# Fitting a minibinder to a Streptomyces inhibitor I9 domain

The target, from an inhibitor I9 domain-containing protein of an unclassified Streptomyces, is: MIRYVGQSAGAAAAAPADWPTYLITVRRGLDPGTVARSYGITPVHVYRHALNGFAAPLSPEQVTALQETPLVESVEEDGAASGAGATA

The starting binder, 73 residues long, is: SKREKRREIERIIDLYEKLGELPLSLYFALFDTAIKDGVVSDKVVRFARKKYKKYGKKSKTFKLVYKEVLKNR

Backbone model:
Amino acid sequence: MIRYVGQSAGAAAAAPADWPTYLITVRRGLDPGTVARSYGITPVHVYRHALNGFAAPLSPEQVTALQETPLVESVEEDGAASGAGATA
Amino acid sequence: SKREKRREIERIIDLYEKLGELPLSLYFALFDTAIKDGVVSDKVVRFARKKYKKYGKKSKTFKLVYKEVLKNR
Repeated sequence: MIRYVGQSAGAAAAAPADWPTYLITVRRGLDPGTVARSYGITPVHVYRHALNGFAAPLSPEQVTALQETPLVESVEEDGAASGAGATA
Repeated sequence: SKREKRREIERIIDLYEKLGELPLSLYFALFDTAIKDGVVSDKVVRFARKKYKKYGKKSKTFKLVYKEVLKNR
């Protein structure tokens, strides 16, 4: 188990992660998984209770497309929510 | 299975907690499950998200809700 994290296939956590992960809030009444799929996006998380939306790594072109569609209420970069500035 | 996915998310969250760098997507994955399981209300989580959007990195309310969810999972 020297390679302890076979899942870190990027080894430096840099493989397709050149694209930042975003949180996408989808318009109420629409299924977030279906919306993601219609844009060719494979989400890493789909939310139904905390928000109606999904999380996915996105290219700049995908971000622009989602910012321009009425199907999406917001596009937020994932980032480390409290880690970078946490003073807890 | 759903239980296995939930445990995997919790392990990842524990790892990022130790590093002090928990991404927002993982907070909401935990919150989503906690609401589904009846541990916290969706109103409390939406309020916490609203405070995060307003105060960003320093939202104490967001962190308190997270700690409450962990305590009751």

The binder's second helix lies across the target's Leu23, His45 and Tyr47 and its loop from Arg48 to Leu51, with one end hydrogen bonded near target Asp78. The third helix reaches the target's acidic Glu76. All structures, and all judgments of whether binding rises, falls or holds, are computed rather than measured. Every swap is made in the binder, on the best design so far.

## The edges of the site

Leu24, in the second helix, packs against target Leu23 and hydrogen bonds through its backbone to target Asp78 and Gly79; loop residue Lys58 has no lasting contact. How do Leu24 to Glu and Lys58 to Ser affect the bound state? It is predicted to be greatly destabilised, with no reliable pose. A carboxylate may be unwelcome near target Asp78, though neither swap is tested alone.

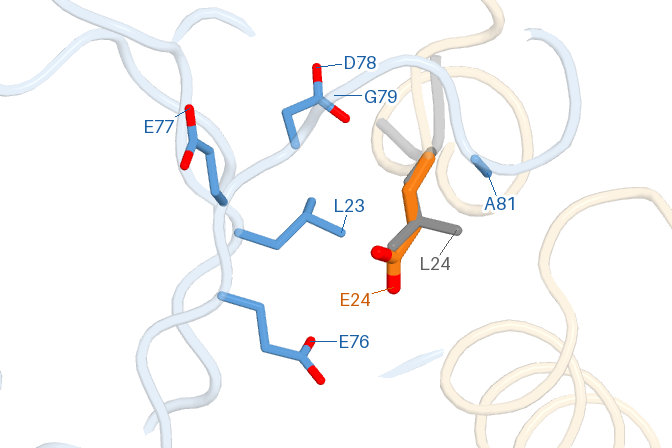
Leu24 to Glu is overlaid on the earlier pose near target Leu23 and Asp78, with the old side chain gray, the new one orange and the target blue. These views use one predicted model apiece and draw its polar contacts as dashes; only those that persist from model to model count as bonds in the text.

Ala29, along the same helix, rests on target His45. Does Leu24 to Val with Ala29 to Arg make a stronger binder? No, a much weaker one is predicted, and its placement is uncertain. Valine is a poorer helix former and arginine is far bulkier than alanine, so either could be responsible.

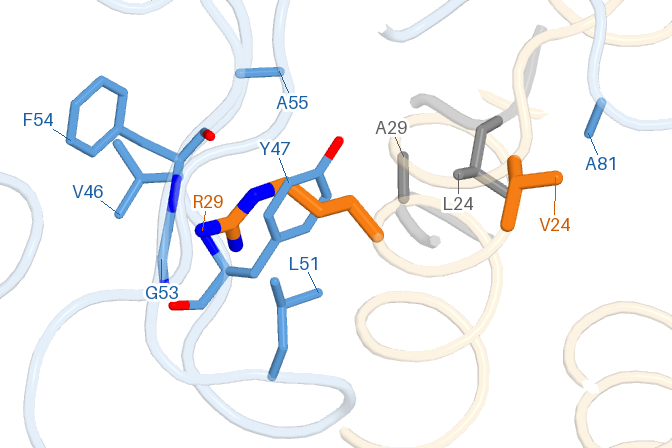
Leu24 to Val and Ala29 to Arg are overlaid on the earlier pose near target Tyr47, Leu51 and Ala81.

Lys53, in the third helix, forms a salt bridge with target Glu76. Does Lys53 to His gain or lose affinity? It loses predicted affinity, and no clear pose emerges. Histidine, shorter and mostly neutral, probably cannot maintain the bridge.

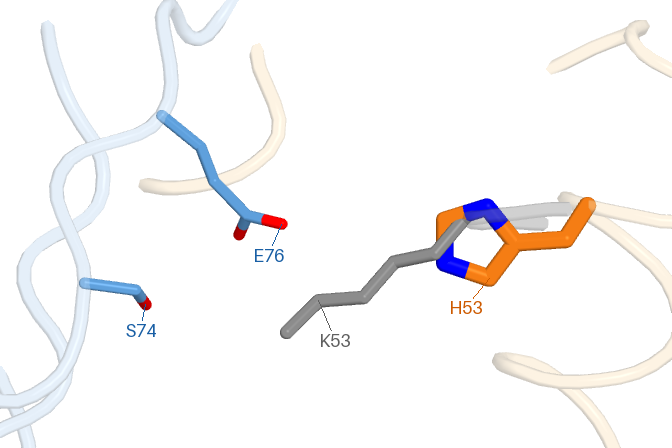
Lys53 to His is overlaid on the earlier pose beside target Ser74 and Glu76.

Lys63, in the fourth helix, only grazes target Ser82. Does Lys63 to Gln, together with Leu24 to Trp, push affinity up or down? Far down, the prediction says, leaving no dependable pose. The large indole may not fit leucine's place against target Leu23, but the swaps cannot be separated.

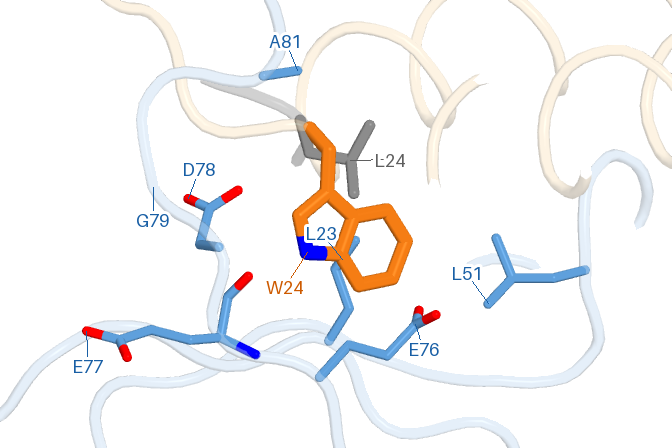
Leu24 to Trp is overlaid on the earlier pose near target Leu23, Asp78 and Gly79.

Leu26, in the second helix, brushes target His45, while Arg49, in the third, hydrogen bonds to target Thr25, packs on Leu51 and pairs with Glu76. Would Leu26 to Ser with Arg49 to Ser be a stronger or weaker candidate? Weaker, by prediction, with an unresolved pose. Losing arginine's reach and charge is a plausible cause, though not an isolated one.

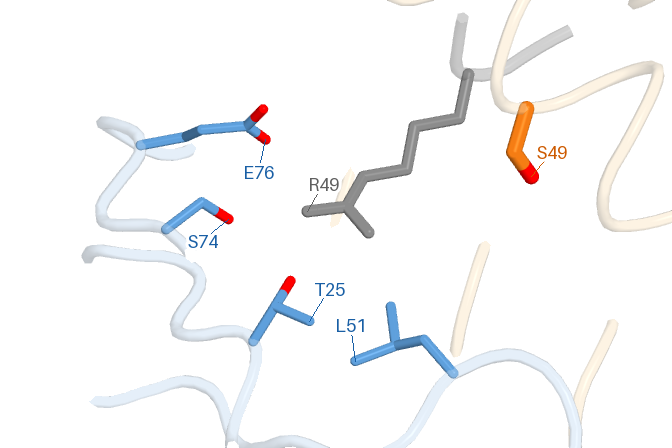
Arg49 to Ser is shown with target Thr25, Leu51 and Glu76.

## The middle of the second helix

Phe28 sits on a hydrophobic patch formed by target Leu23, Tyr47 and Leu51. How does Phe28 to Lys change affinity? It is predicted to raise it, making this the best design so far. Lysine's carbon chain still packs on Leu23 and Tyr47, while its amine forms a salt bridge with target Glu76. The binder shifts, bringing its Ser59 and Lys60 into hydrogen bonds with Glu76 but giving up contacts from its Leu24, Val45 and Arg49. Engaging the acid probably outweighs those losses.

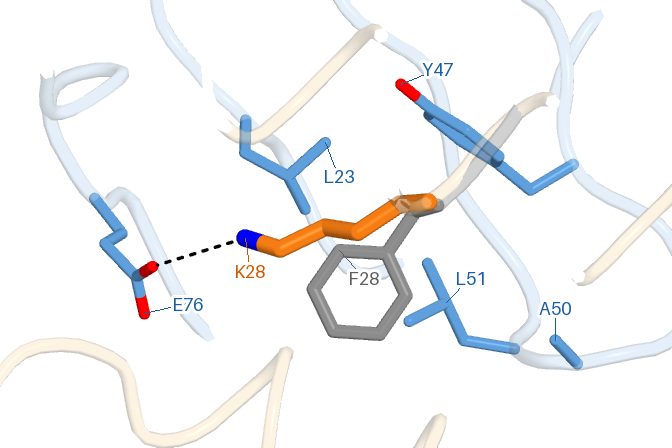
Phe28 to Lys is shown with target Leu23, Tyr47, Leu51 and Glu76.

Loop residue Glu21 touches target Ala81, and Asp32 lies against target Tyr47 while hydrogen bonding to the backbone of Arg48, His49 and Ala50. What do Glu21 to Asp and Asp32 to Glu do to the bound state? They destabilise it in the model, and no trustworthy pose remains. Both preserve charge, which suggests that length matters at one position or both.

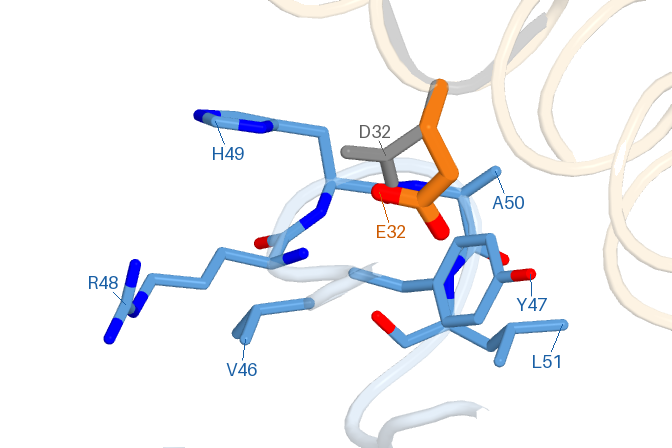
Asp32 to Glu is overlaid on the earlier pose beside target Arg48, His49 and Ala50.

Leu26 still only skims target His45, and Lys28 pairs with target Glu76. Does Leu26 to Lys, with Lys28 back to Phe, make a stronger binder? Yes, much stronger by prediction, and it becomes the best design so far. The pose shifts: Lys26 packs on and hydrogen bonds to target His45, binder Glu8 bonds to it too, and binder Arg49 takes up Glu76. Phe28 covers the hydrophobic patch and target Ala50. Only Lys26 now differs from the start, so it accounts for the gain over that design, perhaps by offering histidine a polar partner.

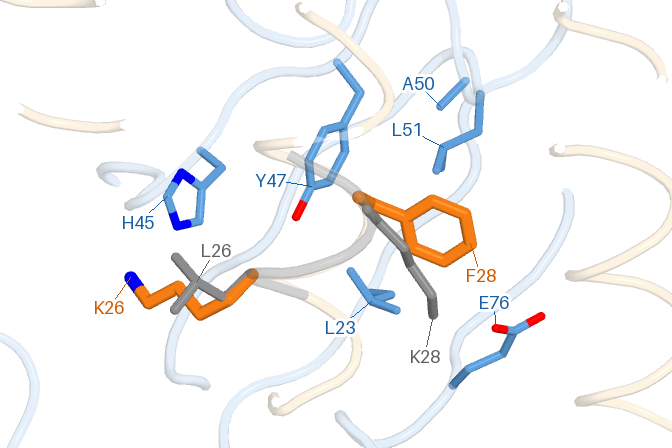
Leu26 to Lys and Lys28 to Phe are shown with target Leu23, His45, Tyr47 and Glu76.

Asp32 still holds the target loop's backbone, and Asp42, in the third helix, hardly meets target His49. Does Asp32 to Glu with Asp42 to Tyr gain or lose affinity? It loses a great deal of predicted affinity. Glu32 keeps the backbone bonds and Tyr42 finds no stable partner, but the hydrogen bonds to target His45 and Phe28's contact with target Ala50 disappear. The longer acid may displace the helix, though tyrosine could also contribute.

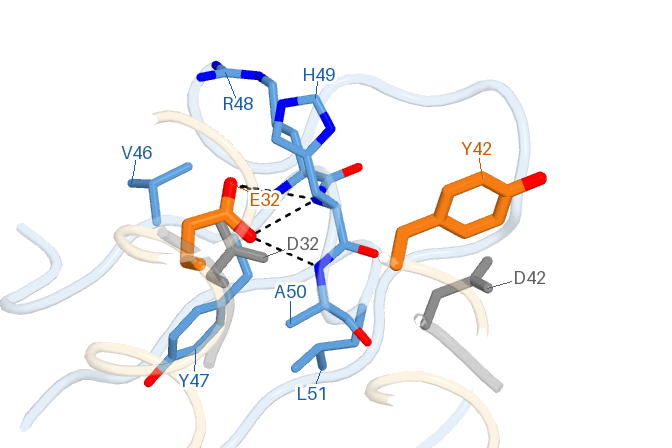
Asp32 to Glu and Asp42 to Tyr are shown with target Tyr47, Arg48, His49 and Ala50.

Leu24 is again packed against target Leu23. Does Leu24 to Ala, with the peripheral Asp42 to Phe, push affinity up or down? Sharply down, in the prediction. Ala24 keeps the backbone bond to target Asp78 but loses Leu23, and Phe42 settles on target Ala50. The same His45 bonds and Phe28 contact vanish. Either swap could be the cause.

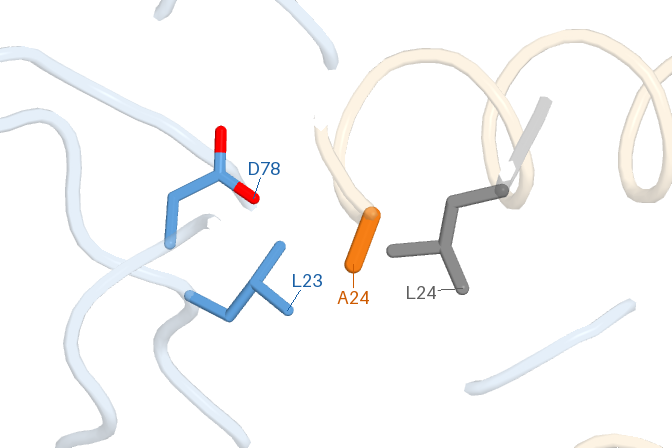
Leu24 to Ala is shown near target Leu23 and Asp78, with the old binder overlaid on the new pose.

## The third and fourth helices

Glu68, in the fourth helix, has no persistent target contact. Would Glu68 to Gln be a stronger or weaker candidate? Much weaker, the model suggests. Gln68 also stays clear of the target, yet those same contacts are lost, while binder Lys53 comes to rest on target Glu76. The effect seems indirect, and the contacts do not explain its size.

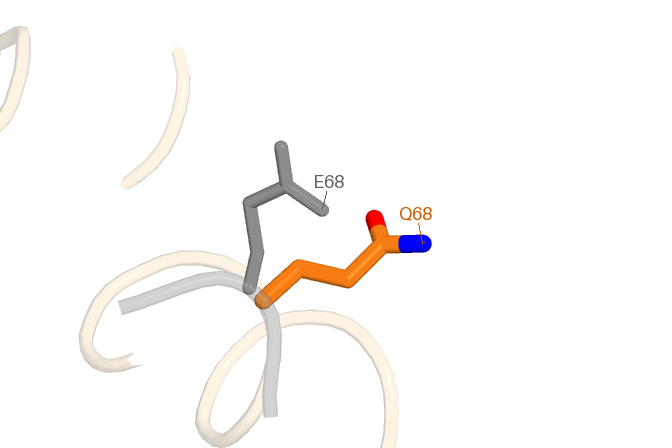
Glu68 to Gln is shown with the old binder overlaid on the new pose and no target residue close enough to draw.

Tyr52, in the third helix, just reaches target Gly79. How does Tyr52 to Leu change affinity? It raises predicted affinity, and this becomes the best design so far. Leu52 makes no regular target contact, but the binder shifts so that its Ser59 and Thr61 hydrogen bond to target Glu76 and its Val65 packs on target Ala50. The smaller side chain may let the fourth helix settle closer. The His45 bonds and Phe28's Ala50 contact go here too, so their loss alone cannot explain the preceding setbacks.

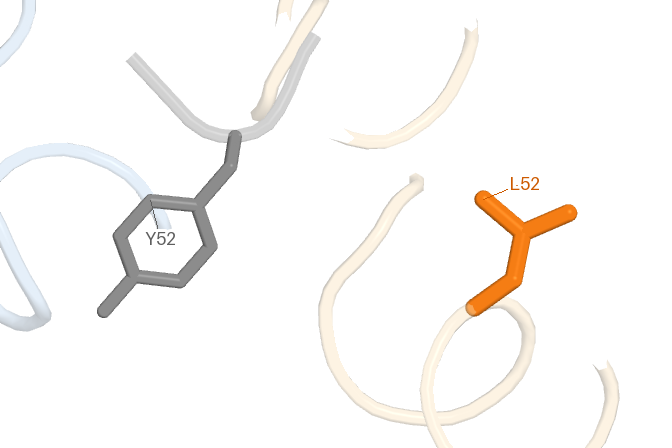
Tyr52 to Leu is shown with the old binder overlaid on the new pose and no target residue close enough to draw.

## The hydrophobic patch and the histidines

Lys36, in the second helix, leans on target His49. How does Lys36 to Ala affect the bound state? It is essentially unaltered in the model, so the swap is not kept. Alanine still touches His49, suggesting that lysine's charged tip adds little.

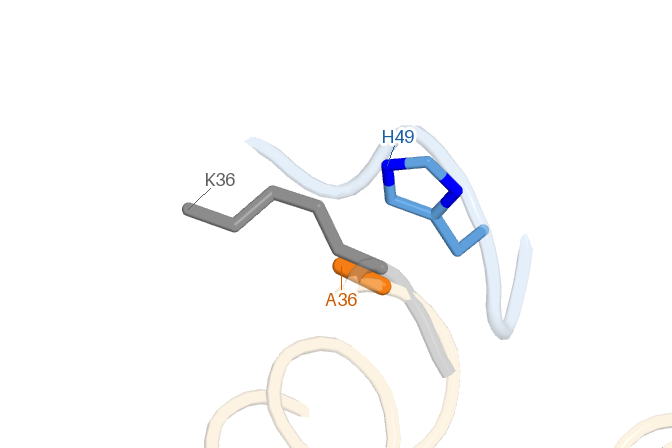
Lys36 to Ala is shown beside target His49.

Phe28 covers target Leu23, Tyr47 and Leu51, while Tyr55, in the third helix, grazes target Ser82. Does Phe28 to Met with Tyr55 to Leu make a stronger binder? No, it is predicted to bind about as well, and is set aside. Met28 misses Leu51 and Leu55 stays off the target, but new contacts from binder Lys60 to target Glu76 and binder Thr61 to target Leu23 may compensate.

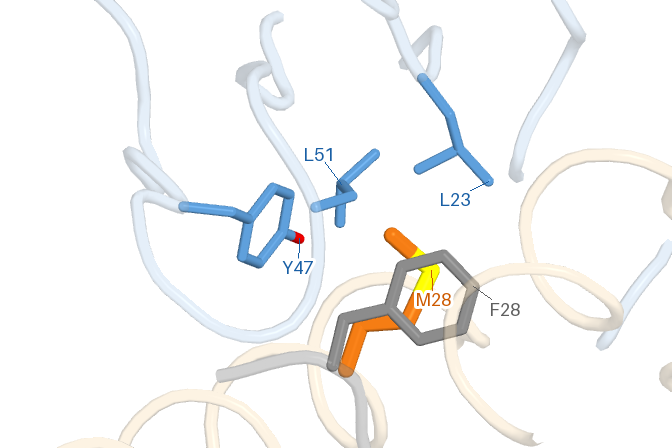
Phe28 to Met is shown with target Leu23, Tyr47 and Leu51.

Ser25, early in the second helix, hydrogen bonds through its backbone to target Tyr47 and Asp78, and through its hydroxyl to Asp78. Does Ser25 to Asp gain or lose affinity? Neither; predicted affinity is conserved, and serine stays. Asp25 keeps the backbone bonds and adds a bond to target His45, which may offset bringing a like charge close to Asp78.

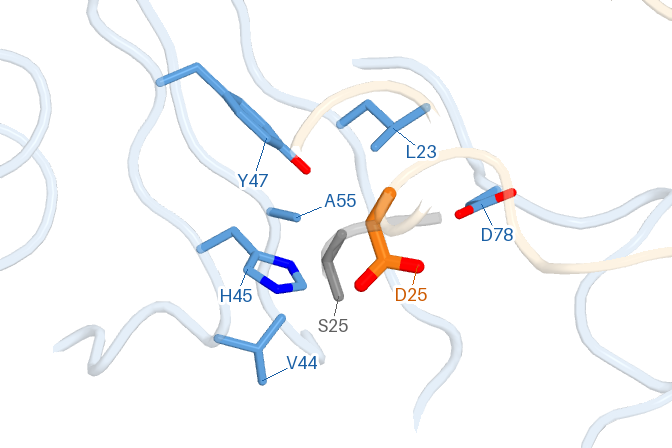
Ser25 to Asp is shown with target His45, Tyr47 and Asp78.

In the current pose, Glu68 packs on target Ala50. Does Glu68 to Ile push affinity up or down? Neither direction, by prediction, so glutamate stays. Isoleucine keeps the contact, and charge seems dispensable here, although glutamine's effect in the earlier pose warns against generalising.

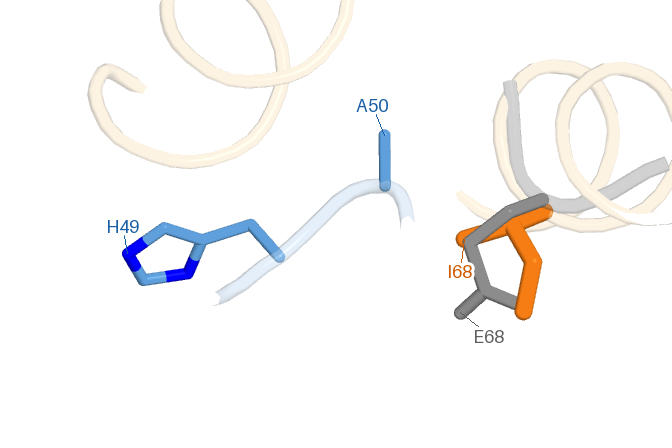
Glu68 to Ile is shown with target His49 and Ala50.

Lys36 remains against target His49. Would Lys36 to Asn be a stronger or weaker candidate? It looks equivalent in the model and is not adopted. Asn36 keeps the packing and adds a hydrogen bond to His49, which perhaps only replaces one made with water.

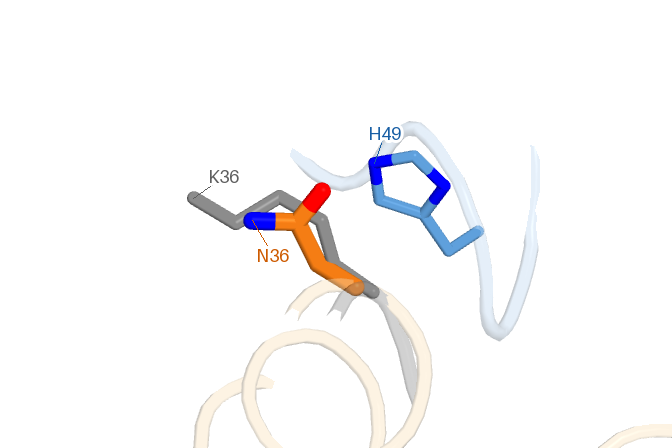
Lys36 to Asn is shown beside target His49.

Phe28 still occupies the hydrophobic patch. How does Phe28 to Met alone change affinity? Predicted affinity is about unchanged, so phenylalanine remains. Met28 reaches target Leu23, Tyr47 and Leu51, although binder Leu24 slips off Leu23. An aromatic ring is apparently not required.

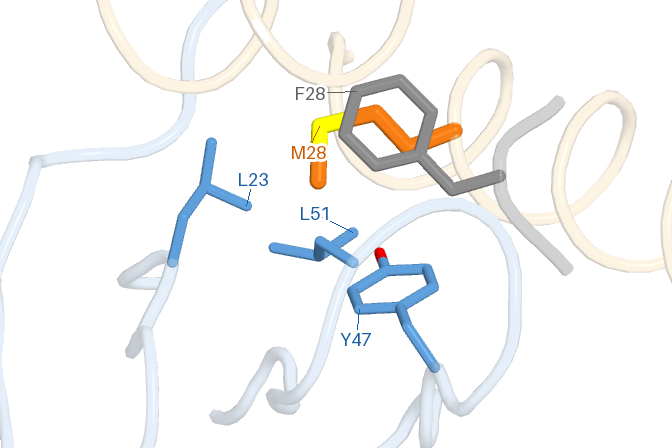
Phe28 to Met is shown against target Leu23, Tyr47 and Leu51.

Leu64, in the fourth helix, lightly touches target Ala50. What does Leu64 to Asn do to the bound state? The model leaves it much the same, and the swap is dropped. Asparagine's contact is equally marginal, which probably explains the indifference.

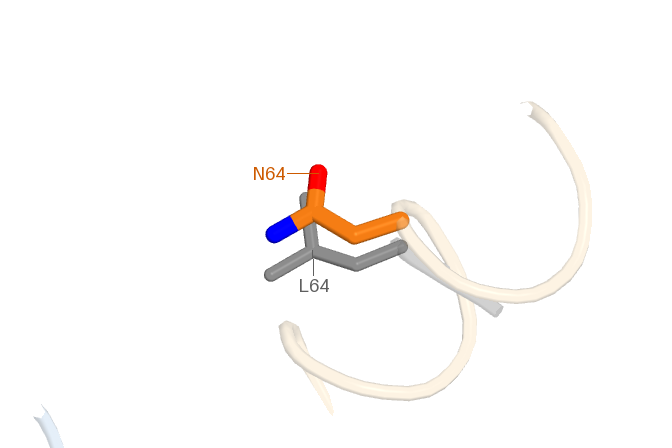
Leu64 to Asn is shown with no target residue close enough to draw.

## The whole interface

The best design overall carries Leu26 to Lys and Tyr52 to Leu, has a confidently modelled interface, and is predicted to bind far better than the start: SKREKRREIERIIDLYEKLGELPLSKYFALFDTAIKDGVVSDKVVRFARKKLKKYGKKSKTFKLVYKEVLKNR

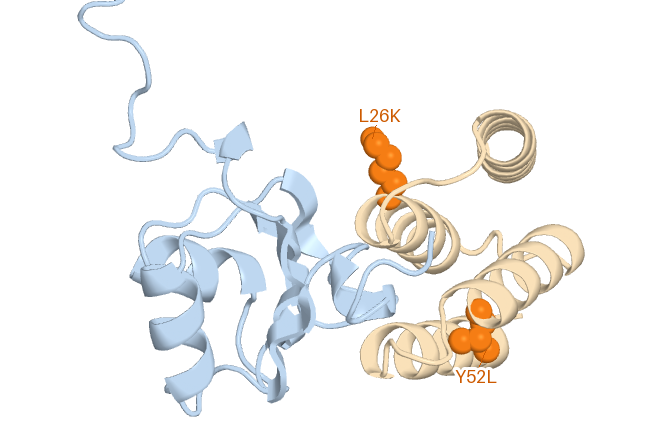
The final complex shows the target in pale blue and the binder in pale orange, with side chains that differ from the start as orange spheres.

The predictions favor a helix held at both ends by backbone hydrogen bonds: binder Leu24 and Ser25 at target Asp78 and Tyr47, and binder Asp32 at the target loop from Arg48 to Ala50. Between them, position 28 needs a long side chain that can pack on target Leu23 and Tyr47. Phenylalanine and methionine serve equally, and lysine helped in the starting design. Binder Ala29 rests on target His45, and binder Ile35 and Val65 add nonpolar cover around target Ala50.

Target Glu76 seems to want a partner, either a positive charge or hydrogen bond donors such as binder Ser59 and Thr61. Lys26 and Leu52 are favored although neither is a main contact in the final pose, while positions 36 and 64 tolerate the swaps tried.

The predictions argue against replacing Leu24 or lengthening Asp32, though those swaps always came with others, and against stripping away a partner of target Glu76. Even a residue off the interface, as Glu68 was when it became glutamine, is not automatically safe to change.